Designing a minibinder against an archaeal DUF2284 domain-containing protein

Target sequence: MRRELREEIDKLSSLARERGAEARQIAANDVVVAEWVRFKCRFGCKGYGKHMSCPPYAPAPADTRRLLTEYSTGLLLRFEGVPGHPDLKPEDIPLDFHPFLRDLILWVSSTVHFLEKTAFYDDFPKAFGFGAYPCIYCEHQHCVAEEYEGIVDESIRRLCRHMGLVRPSMEAAGIDVFSTAQNAGWDLHVIPCRDLEYGKIVHGNVVSIALVLIE

Starting binder sequence: MTVTYLKPEGDPDSDASAEIVKDDDGNFYLILDRGFFTLVFKLEGTDEEVEALARRALARLAAR

Co-folded model of the target and the binder:
């Protein structure tokens, strides 16, 4: 790893920790992409087709794999708990958005955005982040994706009211969050199957994982 | 809204390109494109500062 890139990773790690996240450097080759992740989103996720950050608008797994070949490293982020709700357990969270999840989703997305922007201005313009949840920036309005009837291509991005802020989640881009976190050495355990499959982690708290690729 | 298109200097056949979009409120967006993926950033600064940032970012994107 180049000295400048190592120093940037250390800086971004410190900034993430100041925002309350855990951070670990991960080799780009340790980011796990799997086709089945998108099938789960297509057939089990209520957000499919409803957000610019979700399939089919999010990168396909093949494109995510190609993107990863242009990076040597990234920063994996772990957000533990729900802001304002320290006792909230994963089993108490419905599949749909909940008002108390708004602060969690914004905590993750704003941290990812801040690190990307910091890296960009530090002369790492390829920095690209993946969040943990569907976009909520249009809060009181439907996303333009719900009303879009045209061909899914790059031009639809210009219709987004929050174009510079929207990022896919890791899973929306075909990244296997559990396998990737395990490769980074995080002790994540699969919770016995219920209605909330990936959001139920045995460690008792809500855990959200995000990624920032840096080059 | 104005749009400025950029290609890497001396390489018109590069698959890398950039667009600077200035909306009616004066916000700048940089769209970096490699054909198979696109990166979008909101930038702050003067017209000259944003173009300089965009050209530097495009050069780094193209240098693969």
């Amino acid at each position: 790893m180049r000295r400048e890139l190592r120093e940037e990773i250390d800086k971004l790690s410190s900034l993430a920790r100041e925002r309350g996240a855990e951070a670990r450097q991960i080799a780009a080759n340790d980011v796990v992409v799997a086709e089945w992740v998108r099938f789960k989103c297509r057939f089990g996720c209520k957000g499919y087709g409803k957000h610019m950050s979700c399939p089919p608008y999010a990168p396909a797994p093949a494109d995510t794999r190609r993107l990863l070949t242009e990076y040597s490293t990234g920063l994996l982020l772990r957000f533990e708990g729900v802001p304002g709700h320290p006792d909230l357990k994963p089993e108490d969270i419905p599949l749909d958005f909940h008002p108390f999840l708004r602060d969690l989703i914004l905590w993750v997305s704003s941290t990812v955005h801040f690190l990307e922007k910091t890296a960009f201005y530090d002369d790492f313009p390829k920095a690209f982040g993946f969040g943990a949840y569907p976009c909520i920036y249009c809060e009181h309005q439907h996303c333009v994706a719900e009303e879009y009837e045209g061909i899914v291509d790059e031009s639809i991005r210009r219709l987004c009211r929050h174009m510079g802020l929207v990022r896919p989640s890791m899973e929306a881009a075909g990244i296997d969050v559990f396998s990737t976190a395990q490769n980074a050495g995080w002790d994540l355990h699969v919770i016995p199957c219920r209605d909330l499959e990936y959001g139920k982690i045995v460690h008792g708290n809500v855990v959200s994982i995000a990624l920032v690729l840096i080059e | 809204m104005t749009v400025t298109y950029l290609k890497p200097e001396g390489d018109p056949d590069s698959d890398a390109s950039a667009e600077i979009v200035k909306d009616d409120d004066g916000n700048f967006y940089l769209i970096l494109d490699r054909g198979f993926f696109t990166l979008v950033f909101k930038l702050e600064g003067t017209d000259e500062e944003v173009e300089a940032l965009a050209r530097r970012a495009l050069a780094r994107l193209a240098a693969r």

Nothing here was measured; all structures and effects on binding are computed predictions.

The first mutant, Phe41Tyr in the binder's fourth strand, is predicted to bind better than the start and becomes the working design, the base for further changes until something beats it. Phe41 rests against target Phe120. Tyrosine keeps that contact, adds target Glu116 and Ala127, and hydrogen bonds to the backbone of Pro125 and Ala127. The hydroxyl probably anchors a ring that already fits.

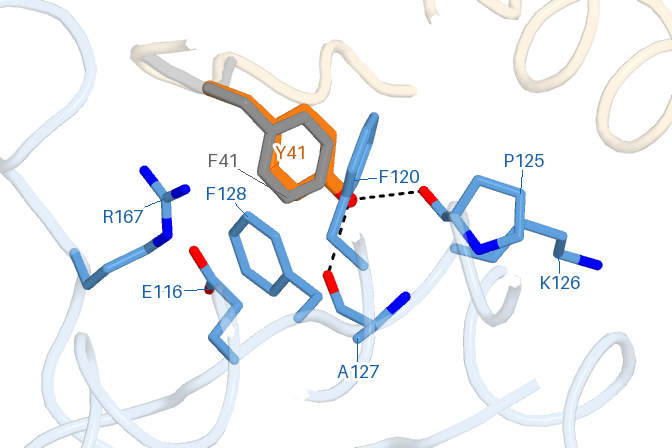
Phe41Tyr, with the old side chain in gray, the new one in orange and target residues, including Glu116, Phe120, Pro125 and Ala127, in blue. Only one of the repeated predictions is pictured each time, with dashes for its possible hydrogen bonds; the discussion ignores those that don't recur across predictions.

Tyr41Lys, at the same position, is predicted to bind worse, so tyrosine stays. Lysine still reaches target Phe120 and the Ala127 backbone, and even forms a salt bridge with Glu116. However, it loses the bond to Pro125 and puts a positive charge near target Arg167, which together with the missing ring may outweigh the new bridge.

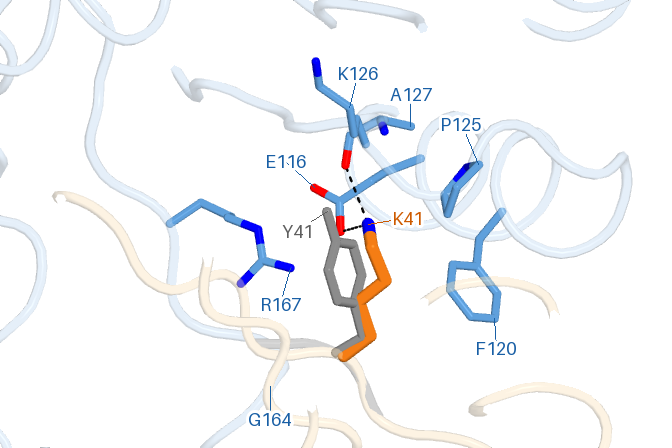
Tyr41Lys among target Glu116, Phe120, Ala127 and Arg167.

With Thr38Tyr, also in the fourth strand, predicted binding is about the same, and the change is not kept. A hydrogen bond to target Glu154 gives way to packing against Arg157, apparently an even trade.

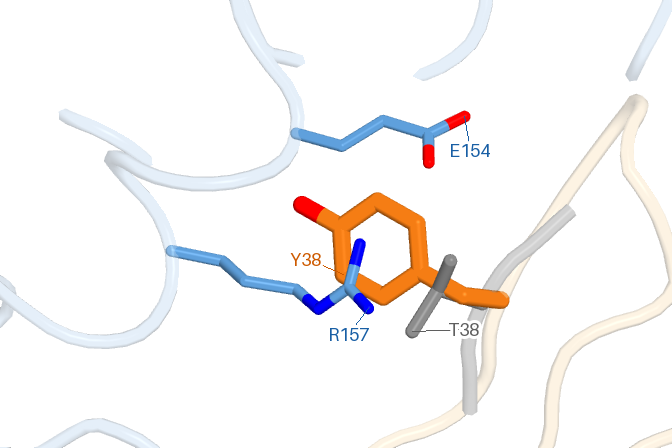
Thr38Tyr beside target Glu154 and Arg157.

Glu19Tyr, in the second strand, is predicted to bind far worse. Glutamate forms a salt bridge with target Arg158, which a neutral ring cannot replace. That suggests the charge pair matters, although the mutant has no reliable bound arrangement to inspect.

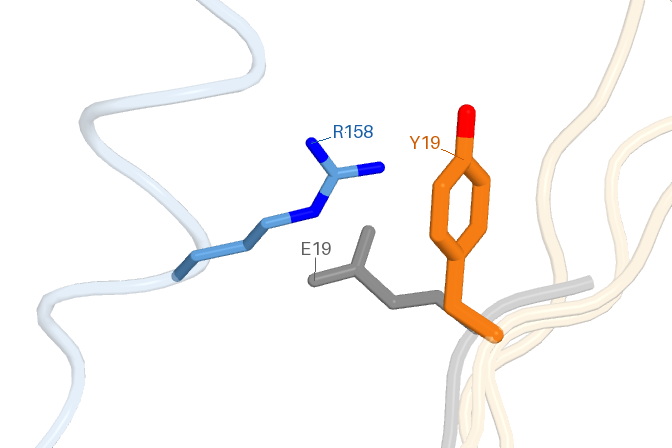
Glu19Tyr with target Arg158.

Val40Ser, in the fourth strand, leaves predicted binding essentially unchanged, and valine stays. Serine gives up the packing against target Met163 and Gly164 but preserves the backbone hydrogen bond to Arg167. Valine's side chain therefore seems to contribute little.

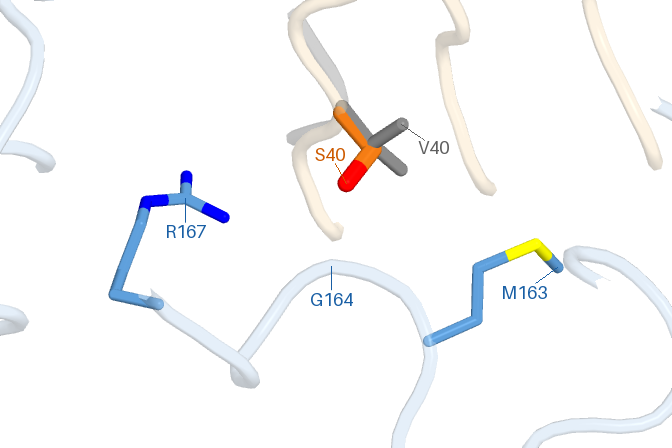
Val40Ser near target Met163, Gly164 and Arg167.

The Val40Ile mutant is predicted to bind better and becomes the working design. Isoleucine retains the contact with target Met163 and the backbone bond to Arg167, and touches Arg157 in place of Gly164. Nearby, binder Ile31 now meets target Arg158. Since serine costs so little, a plausible reading is that valine is too short to gain much from this surface, while isoleucine reaches far enough.

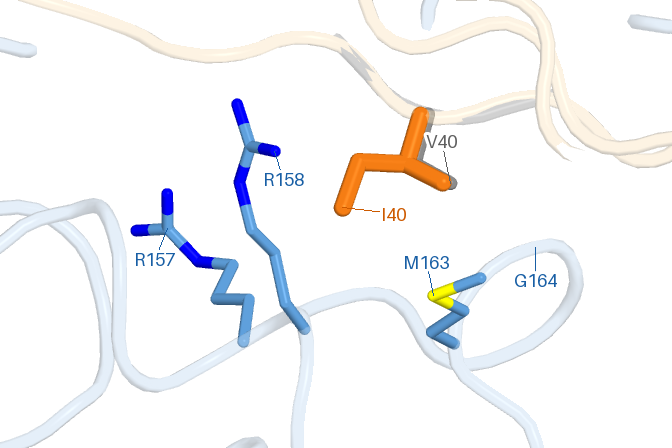
Val40Ile with target Arg157, Arg158, Met163 and Gly164.

The next mutant combines Phe37Tyr and Thr38Arg in the fourth strand with Leu43Trp in the following loop, and is predicted to bind far worse. In the working design, Phe37 lies against target Pro59, Leu67 and Phe128, Thr38 makes a backbone hydrogen bond to target Glu154, and Leu43 touches target Phe120. The mutant cannot be placed on the target with confidence. Crowding or repulsion from target Arg157 could be responsible, but no single change can be blamed, and all are dropped.

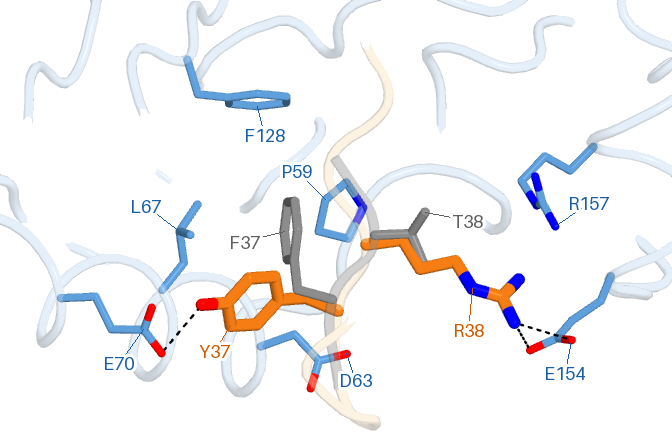
Phe37Tyr and Thr38Arg with target residues including Leu67, Phe128, Glu154 and Arg157.

Ile31Glu, in the third strand, is predicted to bind far worse. Isoleucine leans on target Arg158, whereas glutamate forms salt bridges with Arg157 and Arg158. That looks attractive, but binder Phe36 loses target Asp63, and binder Phe37 trades target Pro59 and Phe128 for Glu70. The bridges may not repay the lost packing and the cost of stripping water from a carboxylate.

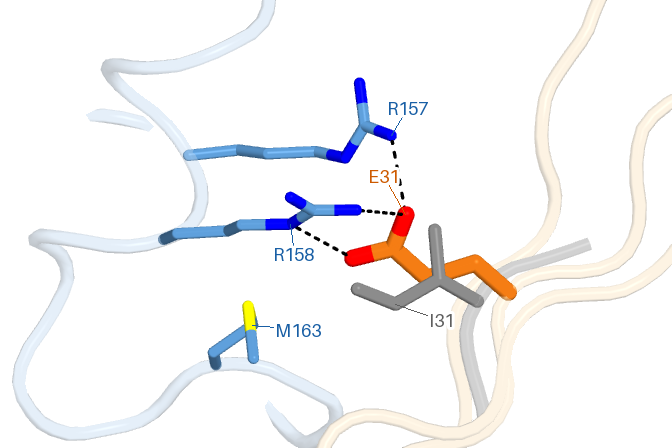
Ile31Glu beside target Arg157, Arg158 and Met163.

Together, Tyr29Asn in the third strand, Glu44Asp in the loop after the fourth and Leu61Phe in the helix give a mutant predicted to bind better, and all three enter the working design. Asn29 stays against target Met163 and replaces packing on Gly164 with a hydrogen bond to its backbone. Asp44 keeps the backbone bond to target Tyr121 and recovers a salt bridge with Lys117 that Glu44 makes in the starting design. Phe61, like the leucine before it, only grazes target Lys126. The polar contacts may explain the gain, but the changes are not tested separately.

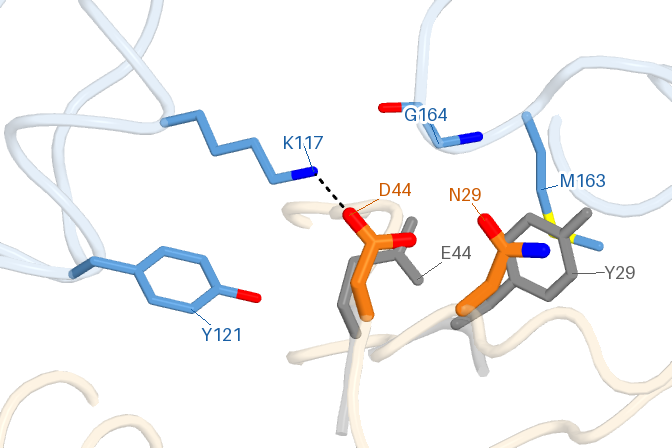
Glu44Asp and Tyr29Asn with target Lys117, Tyr121, Met163 and Gly164.

A mutant carrying Asp33Glu in the third strand plus the reversions Ile40Val and Tyr41Phe is predicted to bind far worse, and yields no trustworthy complex. Asp33 has no consistent target partner. The reversions shorten the side chain lying on target Arg157, Met163 and Gly164 and remove the hydroxyl near the backbone of Pro125 and Ala127. Undoing earlier gains is a likely cause, though each change's share is unknown.

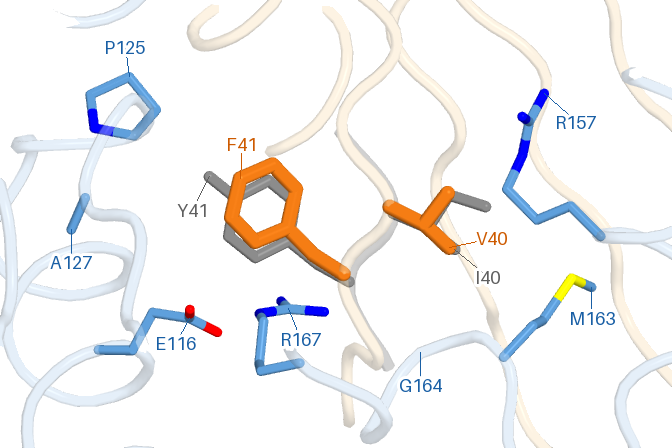
Tyr41Phe and Ile40Val with target residues including Pro125, Ala127, Arg157 and Met163.

Val21Ile, in the second strand, makes no real difference to predicted binding and is left out. That fits a position where neither side chain has a lasting contact with the target.

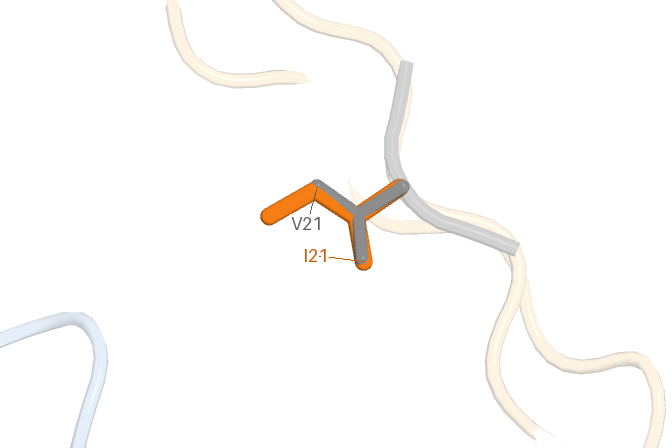
Val21Ile, with no target residue near enough to be drawn.

Phe37Leu, in the fourth strand, is predicted to bind better and is carried forward. Both side chains sit against target Leu67, so the contacts do not explain the improvement.

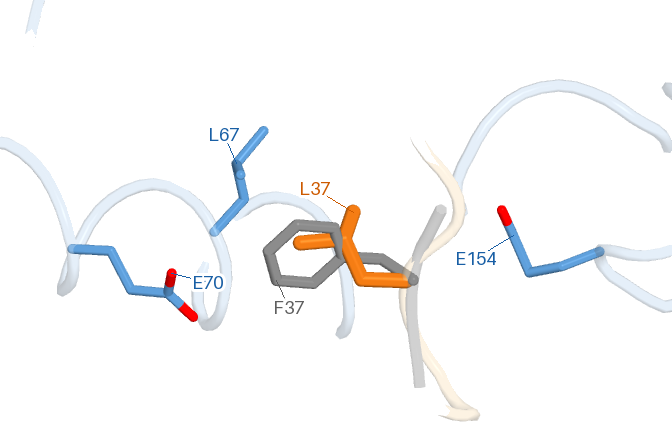
Phe37Leu with target Leu67, Glu70 and Glu154.

At the binder's C-terminus, Arg64Gln is predicted to bind worse. Arginine lies along target Glu70 and makes a backbone hydrogen bond to Lys126, while glutamine only brushes them. Arginine's length and positive charge probably suit the neighboring glutamate, and it stays.

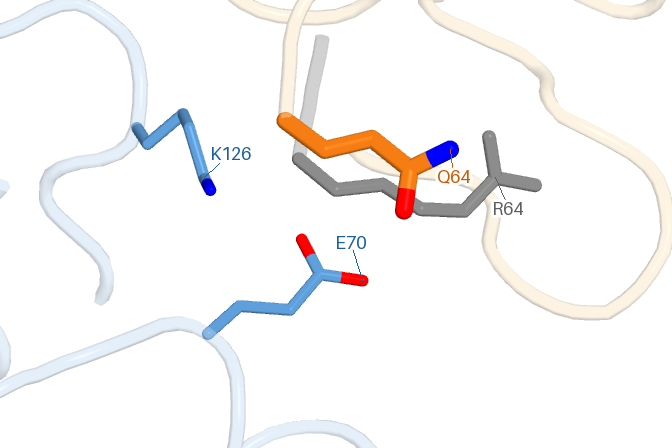
Arg64Gln near target Glu70 and Lys126.

Tyr41Phe, now made alone, is predicted to bind far worse. The ring still packs against target Glu116 and Phe120, but the hydrogen bond to the Ala127 backbone disappears. Because the side chains differ only by a hydroxyl, this is good evidence that the group matters. Lysine also bonds to Ala127 and still falls short, so the site seems to need ring and hydroxyl together.

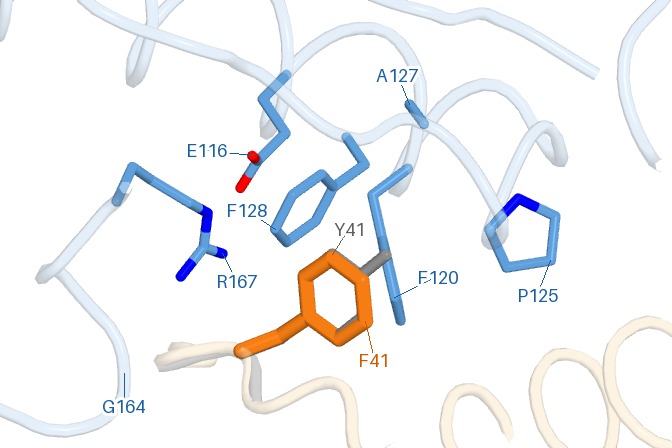
Tyr41Phe among target Glu116, Phe120, Pro125 and Ala127.

The helix change Ala57Gln is predicted to bind better and joins the working design. Alanine simply touches target Phe120 and Pro125. Glutamine preserves this packing and adds hydrogen bonds to target Asp123 and the Phe120 backbone. These seem to outweigh losses elsewhere, including the salt bridge from binder Arg60 to target Asp123.

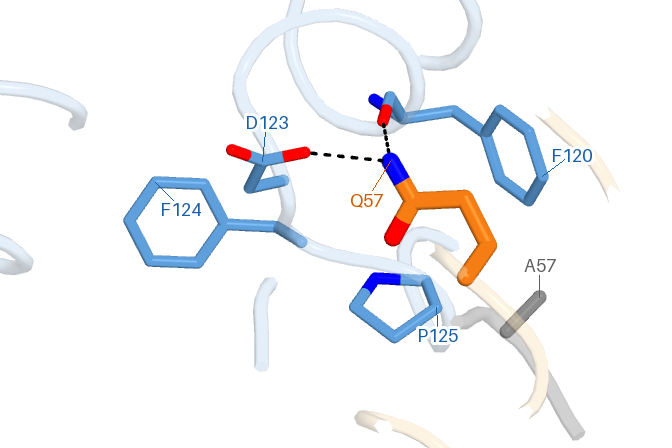
Ala57Gln with target Phe120, Asp123, Phe124 and Pro125.

For Leu32Tyr, in the third strand, the prediction is far worse binding, and leucine stays. Either residue contacts target Phe120, and binder Ile31 even regains target Arg158, so the contacts offer no explanation. The larger, more polar ring might fit poorly within the binder itself.

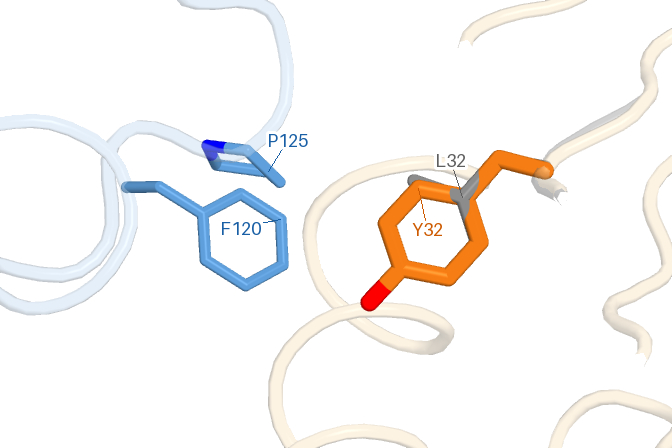
Leu32Tyr beside target Phe120 and Pro125.

Arg34Lys, in the same strand, is predicted to bind about as well as the working design and is not adopted. Arginine forms a salt bridge with target Glu70 but also sits near the positive Lys126. Lysine holds neither contact, so the lost attraction and the relieved repulsion may cancel.

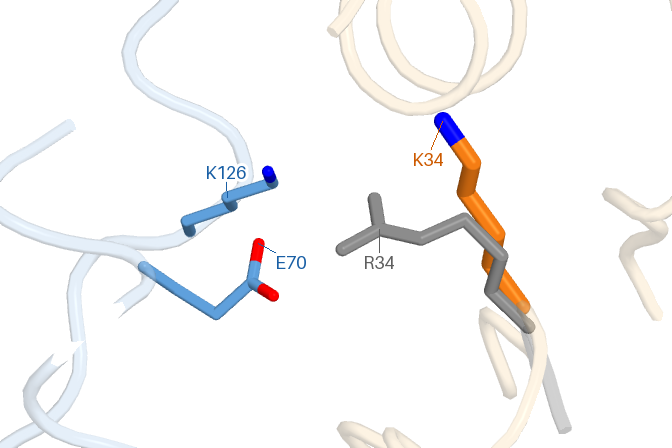
Arg34Lys with target Glu70 and Lys126.

The best design overall is the one completed by Ala57Gln, which also carries Tyr29Asn, Phe37Leu, Val40Ile, Phe41Tyr, Glu44Asp and Leu61Phe. It is predicted to bind far better than the start, with a confidently modelled interface.

Final binder sequence: MTVTYLKPEGDPDSDASAEIVKDDDGNFNLILDRGFLTLIYKLDGTDEEVEALARRQLARFAAR

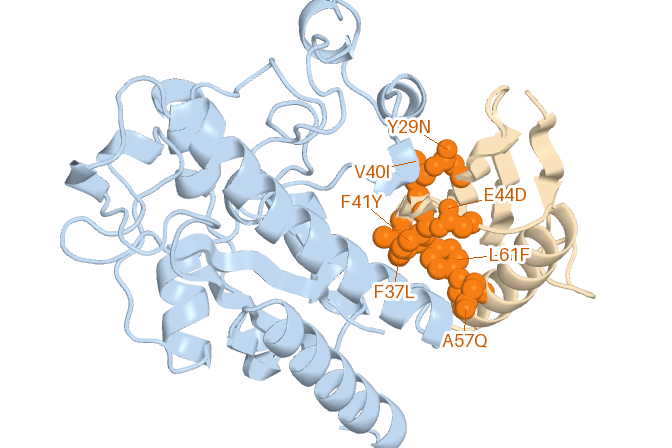
The final complex, with the target in pale blue, the binder in pale orange and side chains that differ from the start as orange spheres.

The predictions favor a binder that surrounds target Phe120 with nonpolar side chains, here Leu30, Leu32, Leu43 and Leu53, and hydrogen bonds to the target backbone nearby. The clearest preference is for tyrosine at binder position 41, and glutamine at 57 offers a similar mix of packing and hydrogen bonding. Along the fourth strand, isoleucine is favored at 40, against target Arg157 and Met163, and leucine over phenylalanine at 37. Around these, the predictions support keeping binder Glu19 opposite target Arg158 and arginine at binder position 64. Binder Asn29 and Asp44 find polar partners in target Gly164 and Lys117, but are supported only as a set with Phe61.

Binder positions 21, 34 and 38 tolerate the single changes tried. The predictions argue against lysine or phenylalanine at 41, tyrosine at 19 or 32, glutamate at 31, glutamine at 64, and the bulkier combination at 37, 38 and 43. As binder Lys41 and Glu31 show, a new salt bridge in place of a well-packed side chain can still leave predicted binding worse.